Researcher: I'm looking at the surface that a nanobody covers on an ArnR1-like winged helix-turn-helix domain-containing protein from Unclassified Archaea. These are the two starting chains, each numbered sequentially from its first residue, so the nanobody numbers follow no antibody scheme.

Target sequence: MRRDSTRVIYDILVLAERGASKTQIVYRGNLNFRFAGPYIDFLLERDLVRLESKAAGRVPSYHLTERGVRFLRLLSQVEAELVGFSP
Starting nanobody: QVQLVESGGGLVQAGGSLRLSCAASGSTDEVLVQGWYRQAPGKQRELVATISSDGNTYYADSVKGRFTISRDNAKNTVYLQMNSLKPEDTAVYYCRHIVFRGGVQQNYWGQGTQVTVSS

Predicted starting complex, target first:
């Protein structure tokens, strides 16, 4: 089964739970830079993530908003209900 | 601090065109995403179109092929060209800037501009 947009979103939100730079999202999410951009833009637009820098000169990272946490929780519930389903 | 001012709304007949402008004052260089949203009476605000700092665009299915978002960085202005307007496009249109400044993400909204499409 190919990784659809919902799965990519889920994977990015999981990475953002601990904070993730764009480079970390690309690398750990098995994405490429051009592919990741539109997903990050969507997450920013929907207020599911926010960009933060902990200190001057540090690479900024994406973190979940309150909306993002709730959205990830919903996605996790869907994933849990689908465990073992493999048509 | 950034202020966004929409302009270009008005009354237009179905099939007509309008161009909305969103001018920013006090803007920063680190734009993340800019966009247009609309809210019709009794409905929730919905996304119409976005443009990213990299120039990637997104359009709601209801406006694809009819609306075009663009940006003029020299004027700190984002545009929405609306062609082939339908009565269903009647709404207050809001522009939005998502920017990164001083290590924090900031989210700005305009006051809105009314678009009314008569049949």
């Amino acid at each position: 089964m190919r990784r659809d947009s919902t799965r990519v979103i889920y994977d990015i939100l999981v990475l953002a739970e601990r904070g993730a730079s764009k480079t970390q999202i690309v690398y750990r999410g098995n994405l490429n830079f051009r592919f990741a951009g539109p997903y990050i833009d969507f997450l920013l637009e929907r207020d599911l993530v926010r960009l933060e820098s902990k200190a001057a000169g540090r690479v900024p990272s994406y973190h979940l908003t309150e909306r993002g946490v709730r959205f990830l929780r919903l996605l996790s519930q869907v994933e849990a209900e689908l465990v073992g389903f493999s048509p | 601090q950034v202020q966004l001012v929409e302009s270009g709304g008005g009354l237009v007949q179905a099939g007509g065109s309008l161009r909305l402008s969103c001018a920013a004052s006090g803007s920063t260089d680190e734009v993340l995403v800019q966009g247009w949203y609309r809210q019709a009476p009794g409905k929730q605000r919905e996304l119409v179109a976005t443009i990213s700092s990299d120039g990637n665009t997104y359009y709601a299915d209801s406006v694809k092929g009819r609306f075009t978002i663009s940006r003029d960085n020299a004027k700190n202005t984002v545009y929405l060209q609306m062609n082939s307007l339908k009565p269903e496009d009647t709404a207050v249109y809001y522009c939005r800037h998502i920017v990164f400044r001083g290590g924090v993400q900031q989210n700005y909204w305009g006051q809105g501009t009314q678009v009314t499409v008569s049949s």

What does that surface look like?

Modeller: It joins one face of a target helix, with Asp41, Leu44 and Glu45, to a neighbouring strand carrying Arg50, Leu51 and Glu52. Ser53 and Pro60, in loops, complete the edge. So two greasy leucines sit among charged residues, most of them acidic.

In the starting nanobody, CDR1 places Leu32 against the target's Leu44 and Leu51, and Val33 against Asp41 and Leu44. From the framework, Tyr37 packs against and hydrogen-bonds to the target's Glu45, which Leu47 also contacts. CDR3 supplies the rest: Arg96, Phe100, Gly103 and Gln105. Every structure and every verdict here is computed by a prediction model; none has been measured in a laboratory. A variant replaces the working design only if it is predicted to bind better.

Researcher: Start in CDR1 with p.Leu32Phe. Would this variant be preferred over the working design for engaging the target?

Modeller: No, the working design is predicted to bind better, by a large margin. The binder's Leu32 nestles against the target's Leu44 and Leu51. With Phe32 the model finds no pose it can trust. Phenylalanine is also greasy, so its larger size is the likelier problem.

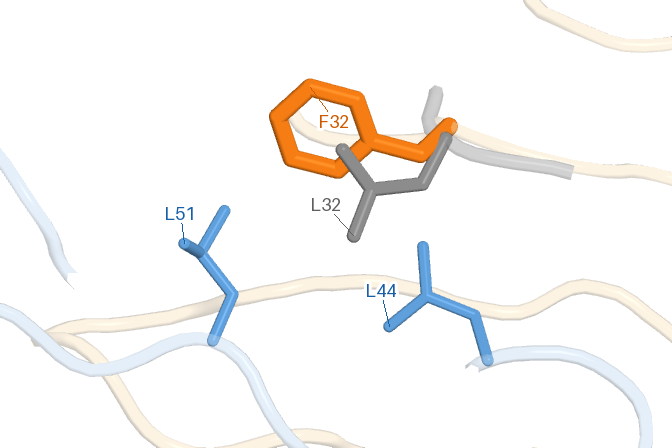
Close-up of p.Leu32Phe laid onto the earlier design's pose, with the old side chain in gray, the new one in orange and the target's Leu44 and Leu51 in blue. Only one of the repeated predictions is pictured each time, with dashes for its possible hydrogen bonds; only those that persist from model to model count as bonds in the text.

Researcher: In CDR3, would p.Gly103Pro be a gain or a loss for binding to the target?

Modeller: A loss, and a large one in the predictions. The binder's Gly103 forms a backbone-to-backbone hydrogen bond with the target's Ser53. The proline variant has no dependable predicted pose. Proline is rigid and poorly suited to backbone hydrogen bonding, which may be why.

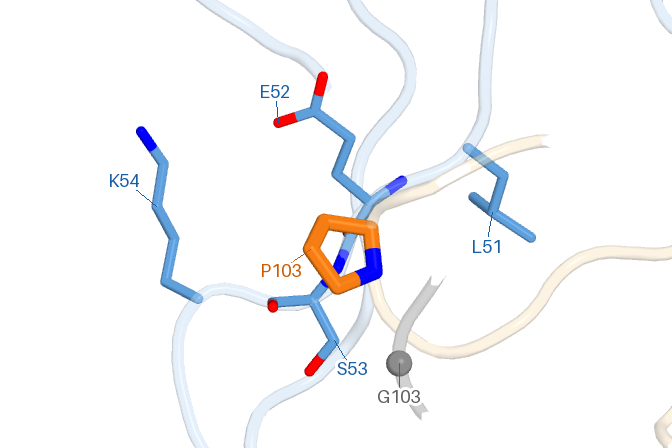
Close-up of p.Gly103Pro laid onto the earlier design's pose, with the target's Leu51, Glu52, Ser53 and Lys54.

Researcher: Can the p.Gln105Met variant, also in CDR3, out-bind the working design?

Modeller: No, it is predicted to fall far short. Gln105 lies against the target's Arg50, and its side chain hydrogen-bonds to the backbone of the target's Leu51. Methionine has a similar length but cannot replace that hydrogen bond, a plausible reason why the modelled complex loses its definition.

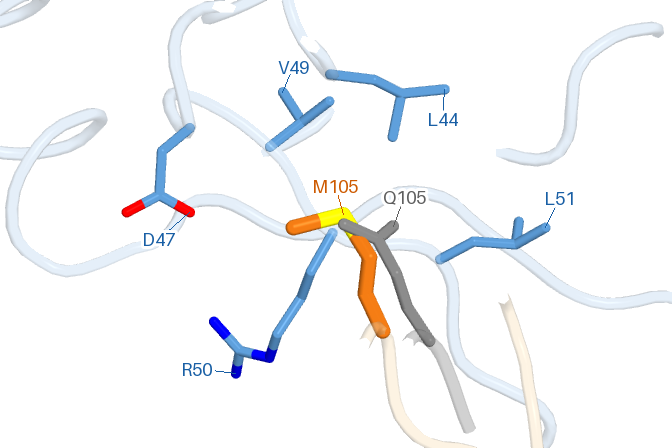
Close-up of p.Gln105Met laid onto the earlier design's pose, with the target's Leu44, Asp47, Val49, Arg50 and Leu51.

Researcher: In what direction, if any, would p.Ile98Thr in CDR3 move binding to the target?

Modeller: Downward, and steeply, according to the predictions. That is a lot for a residue with so little contact: Ile98 only grazes the target's Leu44 and Glu45. With Thr98 the interface is no longer predicted with confidence. Threonine is smaller and more polar, so lost greasy surface near Leu44 may matter, though such light contacts don't fully explain the size of the drop.

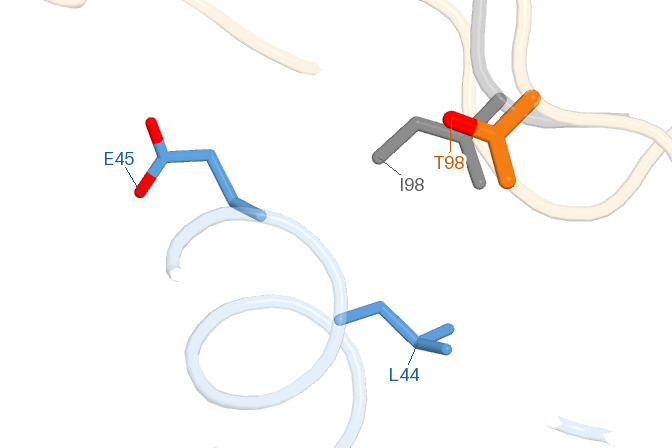
Close-up of p.Ile98Thr, with the target's Leu44 and Glu45.

Researcher: I'd welcome your opinion on whether p.Phe100Arg, in CDR3, pushes the affinity of the binder up or down.

Modeller: Down, by a wide margin in the predictions. Phe100 packs against the target's Leu51, Glu52 and Pro60. Arginine might be expected to like Glu52, yet the model offers no reliable pose for it. The likely cost is swapping a greasy aromatic ring for a charged chain beside Leu51 and Pro60.

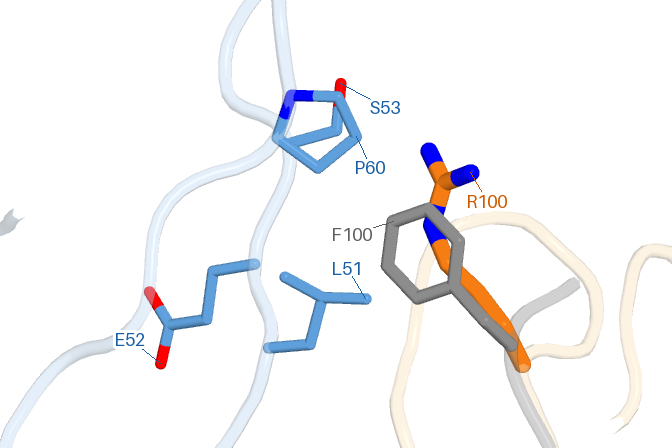
Close-up of p.Phe100Arg, with the target's Leu51, Glu52, Ser53 and Pro60.

Researcher: Back at position 105, would the p.Gln105Asp variant be preferred over the working design?

Modeller: No, the working design is again predicted to bind much better. Gln105 still provides the contact with the target's Arg50 and the side-chain hydrogen bond to the backbone of Leu51. Asp105 leaves the model without a credible complex, even though Arg50 carries the opposite charge. Aspartate is shorter and negatively charged, and either feature could be at fault.

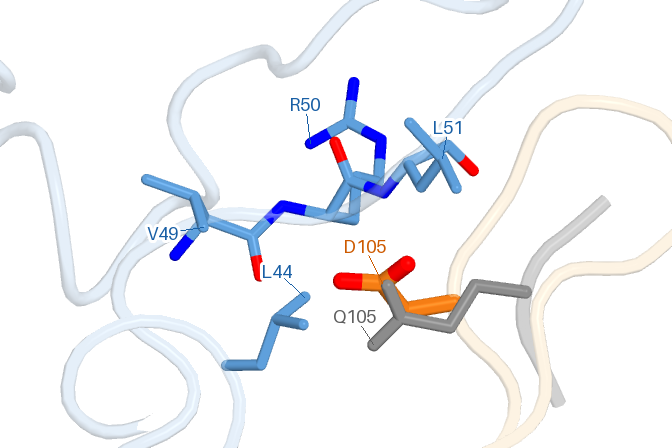
Close-up of p.Gln105Asp laid onto the earlier design's pose, with the target's Leu44, Val49, Arg50 and Leu51.

Researcher: Moving to CDR2, would p.Ser52Lys be a gain or a loss for binding to the target?

Modeller: A loss, predicted to be large. Ser52 makes only marginal contact with the target's Asp41. On charge alone, lysine looks attractive beside that aspartate, but the variant's pose can't be relied on. Lysine is far bulkier than serine, so crowding is a reasonable suspicion.

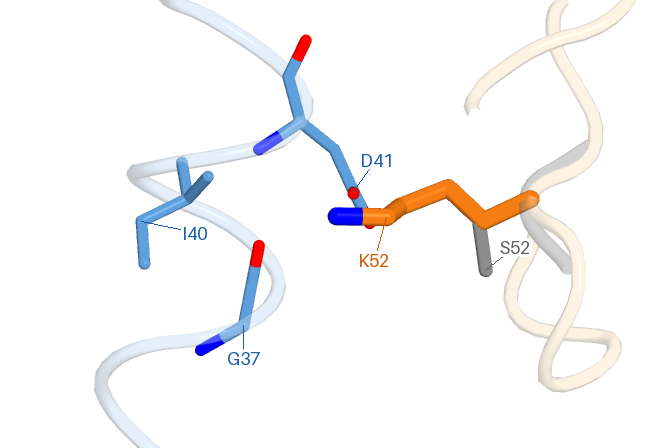
Close-up of p.Ser52Lys laid onto the earlier design's pose, with the target's Gly37, Ile40 and Asp41.

Researcher: Can the p.Gln105Ser variant out-bind the working design?

Modeller: Yes, it is predicted to, and it becomes the working design. Ser105 gives up the contact with the target's Arg50 but packs against Leu51. Its side chain keeps a hydrogen bond to the Leu51 backbone, and its own backbone adds another. Elsewhere, the binder's Arg96 gains a salt bridge with the target's Glu45, while Leu47 loses its contact there. Serine is small and polar, which probably helps it sit close to the strand.

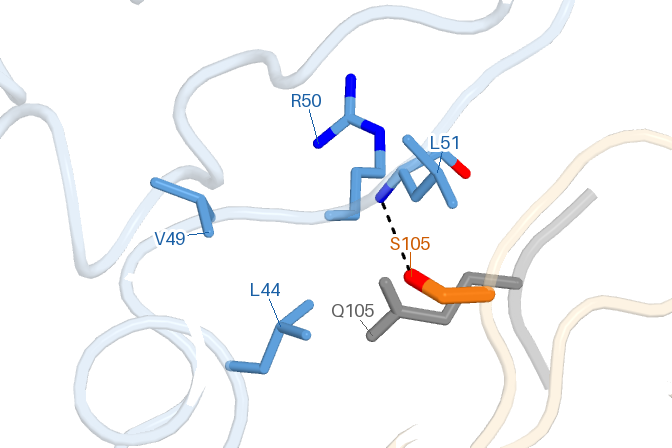
Close-up of p.Gln105Ser, with the target's Leu44, Val49, Arg50 and Leu51.

Researcher: With Ser105 in place, in what direction, if any, would p.Phe100His move binding to the target?

Modeller: Downward, with a large predicted drop. Phe100 packs against the target's Leu51, Glu52 and Pro60. His100 keeps Leu51 and Pro60, loses Glu52 and gains a hydrogen bond to Ser53. The binder's Arg96 also loses its salt bridge with Glu45. Histidine's ring is smaller and more polar, so the new hydrogen bond apparently doesn't repay what is lost.

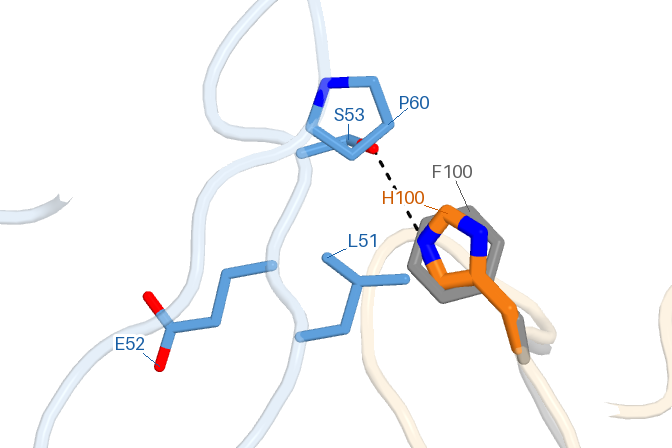
Close-up of p.Phe100His, with the target's Leu51, Glu52, Ser53 and Pro60.

Researcher: I'd welcome your opinion on whether p.Val104Ile, in CDR3, pushes the affinity of the binder up or down.

Modeller: Neither direction, it seems from the predictions, so Val104 stays. Valine lightly touches the target's Arg50, Leu51 and Glu52, whereas Ile104 packs more firmly against Arg50. The mutation adds only a little greasy bulk, and that extra contact appears to bring no net benefit.

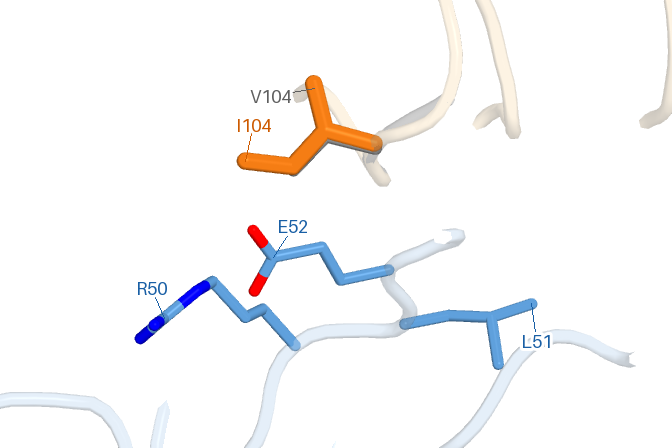
Close-up of p.Val104Ile, with the target's Arg50, Leu51 and Glu52.

Researcher: Would the p.Gly103Asp variant be preferred over the working design for engaging the target?

Modeller: No, the working design is predicted to bind far better. Gly103 still pairs backbone-to-backbone with the target's Ser53. Once aspartate replaces it, the model can't place the binder convincingly. Glycine has no side chain, so adding one, here with a negative charge near the target's Glu52, is a likely source of trouble.

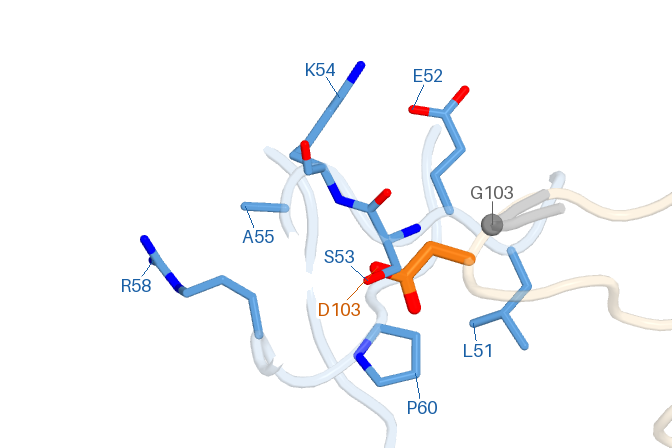
Close-up of p.Gly103Asp laid onto the earlier design's pose, with the target's Leu51, Glu52, Ser53, Lys54, Ala55, Arg58 and Pro60.

Researcher: In CDR1, would p.Glu30Arg be a gain or a loss for binding to the target?

Modeller: A gain, in the predictions, and Arg30 enters the working design. The contacts don't explain it: neither Glu30 nor Arg30 has a steady contact with the target. The mutation does turn a negative charge into a positive one, which may suit a surface bearing Asp41, Glu45 and Glu52, but that is a tentative reading.

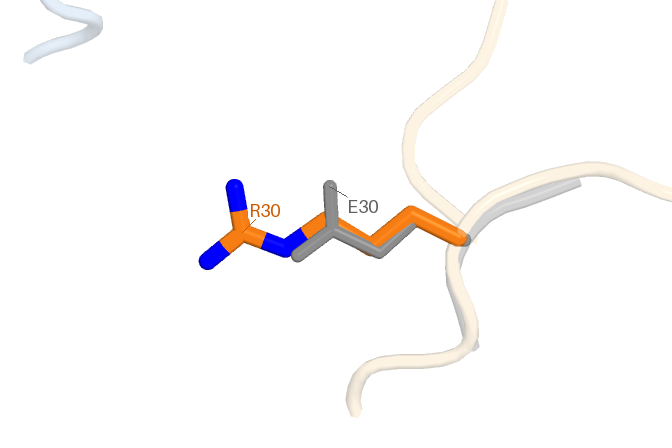
Close-up of p.Glu30Arg, with no target residue close enough to be drawn.

Researcher: Can the p.Ser52Gly variant, in CDR2, out-bind the working design?

Modeller: Yes, it is predicted to, so Gly52 is carried forward. Its own contact hardly changes: serine and glycine both just brush the target's Asp41. The visible difference is nearby, where the binder's Asn56 now packs against the target's Pro38. Removing a small side chain may let CDR2 settle closer, though the contacts can't prove it.

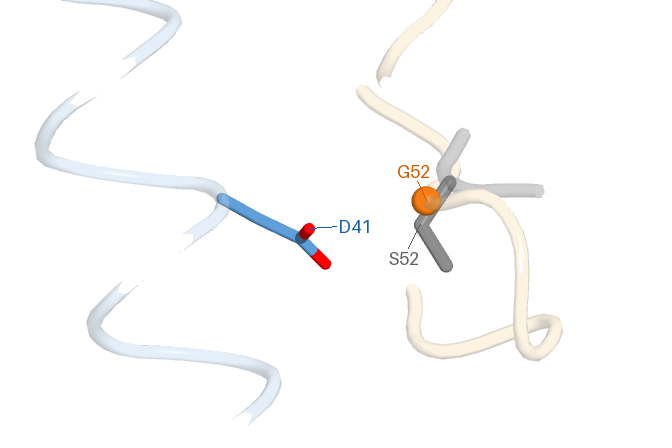
Close-up of p.Ser52Gly, with the target's Asp41.

Researcher: In what direction, if any, would p.Ile98Arg move binding to the target?

Modeller: Downward, and by a lot in the predictions. In the current working design, Ile98 packs properly against the target's Leu44. Arg98 yields no pose worth trusting, despite the acidic Glu45 nearby. A long charged chain is probably a poor substitute for a greasy one against leucine.

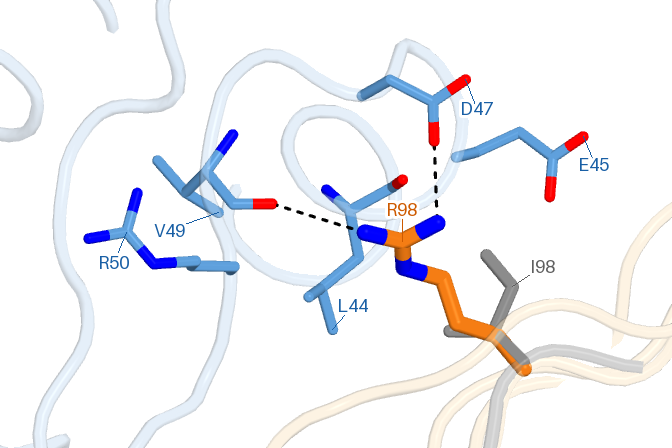
Close-up of p.Ile98Arg, with the target's Leu44, Glu45, Asp47, Val49 and Arg50.

Researcher: I'd welcome your opinion on whether p.Phe100Tyr pushes the affinity of the binder up or down.

Modeller: Neither way, as far as the predictions show, and Phe100 stays. Tyr100 keeps the packing on the target's Leu51 and Pro60 but loses Glu52, which the binder's Val104 picks up instead. Arg96 loses its packing against Glu45. Tyrosine retains a large aromatic ring, which likely explains why so little changes overall.

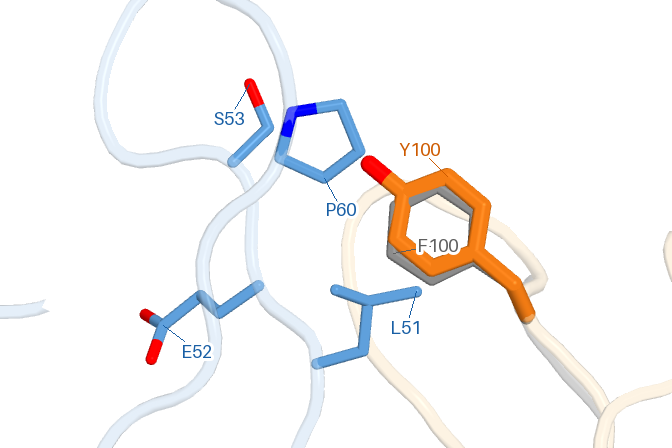
Close-up of p.Phe100Tyr, with the target's Leu51, Glu52, Ser53 and Pro60.

Researcher: Would the p.Leu32Asp variant be preferred over the working design?

Modeller: No, the working design is predicted to be much the better binder. Leu32 still packs against the target's Leu44 and Leu51, and Asp32 leaves no interface the model can define with confidence. A negative charge facing two leucines is a poor match, which probably accounts for the loss.

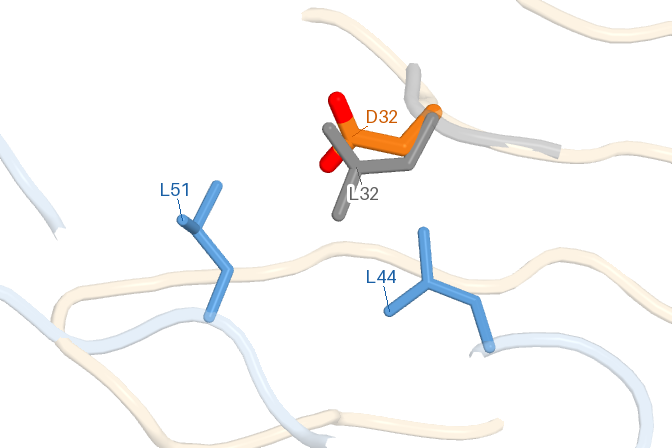
Close-up of p.Leu32Asp laid onto the earlier design's pose, with the target's Leu44 and Leu51.

Researcher: Would p.Ser105Gln, which restores the original residue, be a gain or a loss for binding to the target?

Modeller: Neither one, in the predictions, so Ser105 remains. Gln105 regains contact with the target's Arg50 and keeps both kinds of hydrogen bond with Leu51. In exchange, its packing on Leu51 goes, as do Arg96's packing on Glu45 and Ile98's on Leu44. The gains and losses seem to balance. Serine's earlier advantage therefore may depend on the rest of the binder.

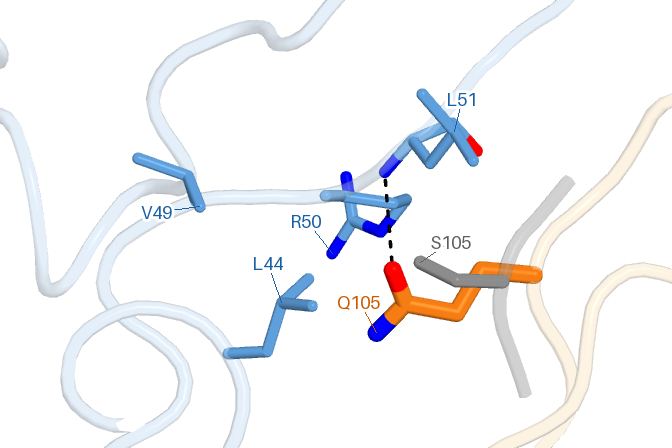
Close-up of p.Ser105Gln, with the target's Leu44, Val49, Arg50 and Leu51.

Researcher: Can the p.Ser105Leu variant out-bind the working design?

Modeller: No, it is predicted to fall far short. Ser105 packs against the target's Leu51 and hydrogen-bonds to its backbone through both side chain and backbone. With Leu105 the predicted complex becomes unreliable. Leucine's side chain can't form hydrogen bonds, so greasiness alone seems insufficient here.

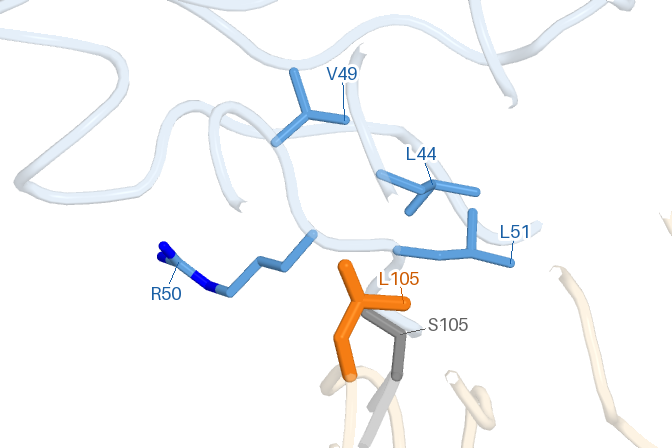
Close-up of p.Ser105Leu laid onto the earlier design's pose, with the target's Leu44, Val49, Arg50 and Leu51.

Researcher: Which design stands as the overall best?

Modeller: The one combining p.Glu30Arg/p.Ser52Gly/p.Gln105Ser. It is predicted to bind far better than the starting nanobody, and its modelled interface is confident.

Final nanobody: QVQLVESGGGLVQAGGSLRLSCAASGSTDRVLVQGWYRQAPGKQRELVATIGSDGNTYYADSVKGRFTISRDNAKNTVYLQMNSLKPEDTAVYYCRHIVFRGGVSQNYWGQGTQVTVSS

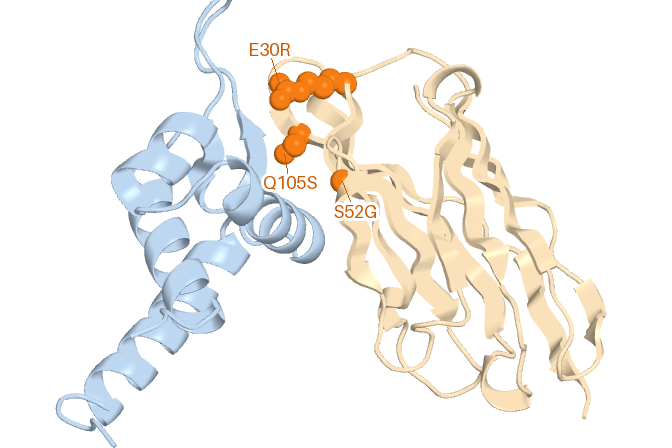
The whole final complex, with the target in pale blue, the binder in pale orange and the side chains that differ from the start shown as orange spheres.

Researcher: What does this target want from a binder?

Modeller: The predictions favor a greasy centre with polar, closely fitted edges. Against the target's Leu44 and Leu51, they favor leucine at binder position 32; both the larger phenylalanine and the charged aspartate lose heavily. Position 98 favors isoleucine near Leu44, with threonine and arginine both poor. Position 100 wants a large aromatic ring over Leu51 and Pro60: phenylalanine and tyrosine are level, while histidine and arginine fall well behind.

Along the strand, position 105 wants a neutral polar side chain that can hydrogen-bond to the Leu51 backbone. Serine beats glutamine in the starting design but only matches it later, and methionine, leucine and aspartate all fail. Position 103 favors glycine beside Ser53; avoid proline and aspartate there. Position 104 accepts valine or isoleucine equally.

In CDR2, position 52 favors something very small, with glycine ahead of serine and lysine far behind. Arginine is favored over glutamate at position 30, though without a contact to explain it. The binder's Val33, Tyr37, Leu47, Asn56 and Arg96 also touch the target in the final model, the last with a salt bridge to Glu45, but none of them has been varied, so their importance is only inferred.

The broader caution is that opposite charges alone are a weak guide here. Lysine near Asp41, arginine near Glu45 or Glu52, and aspartate near Arg50 all look sensible on paper, and all are predicted to lose badly.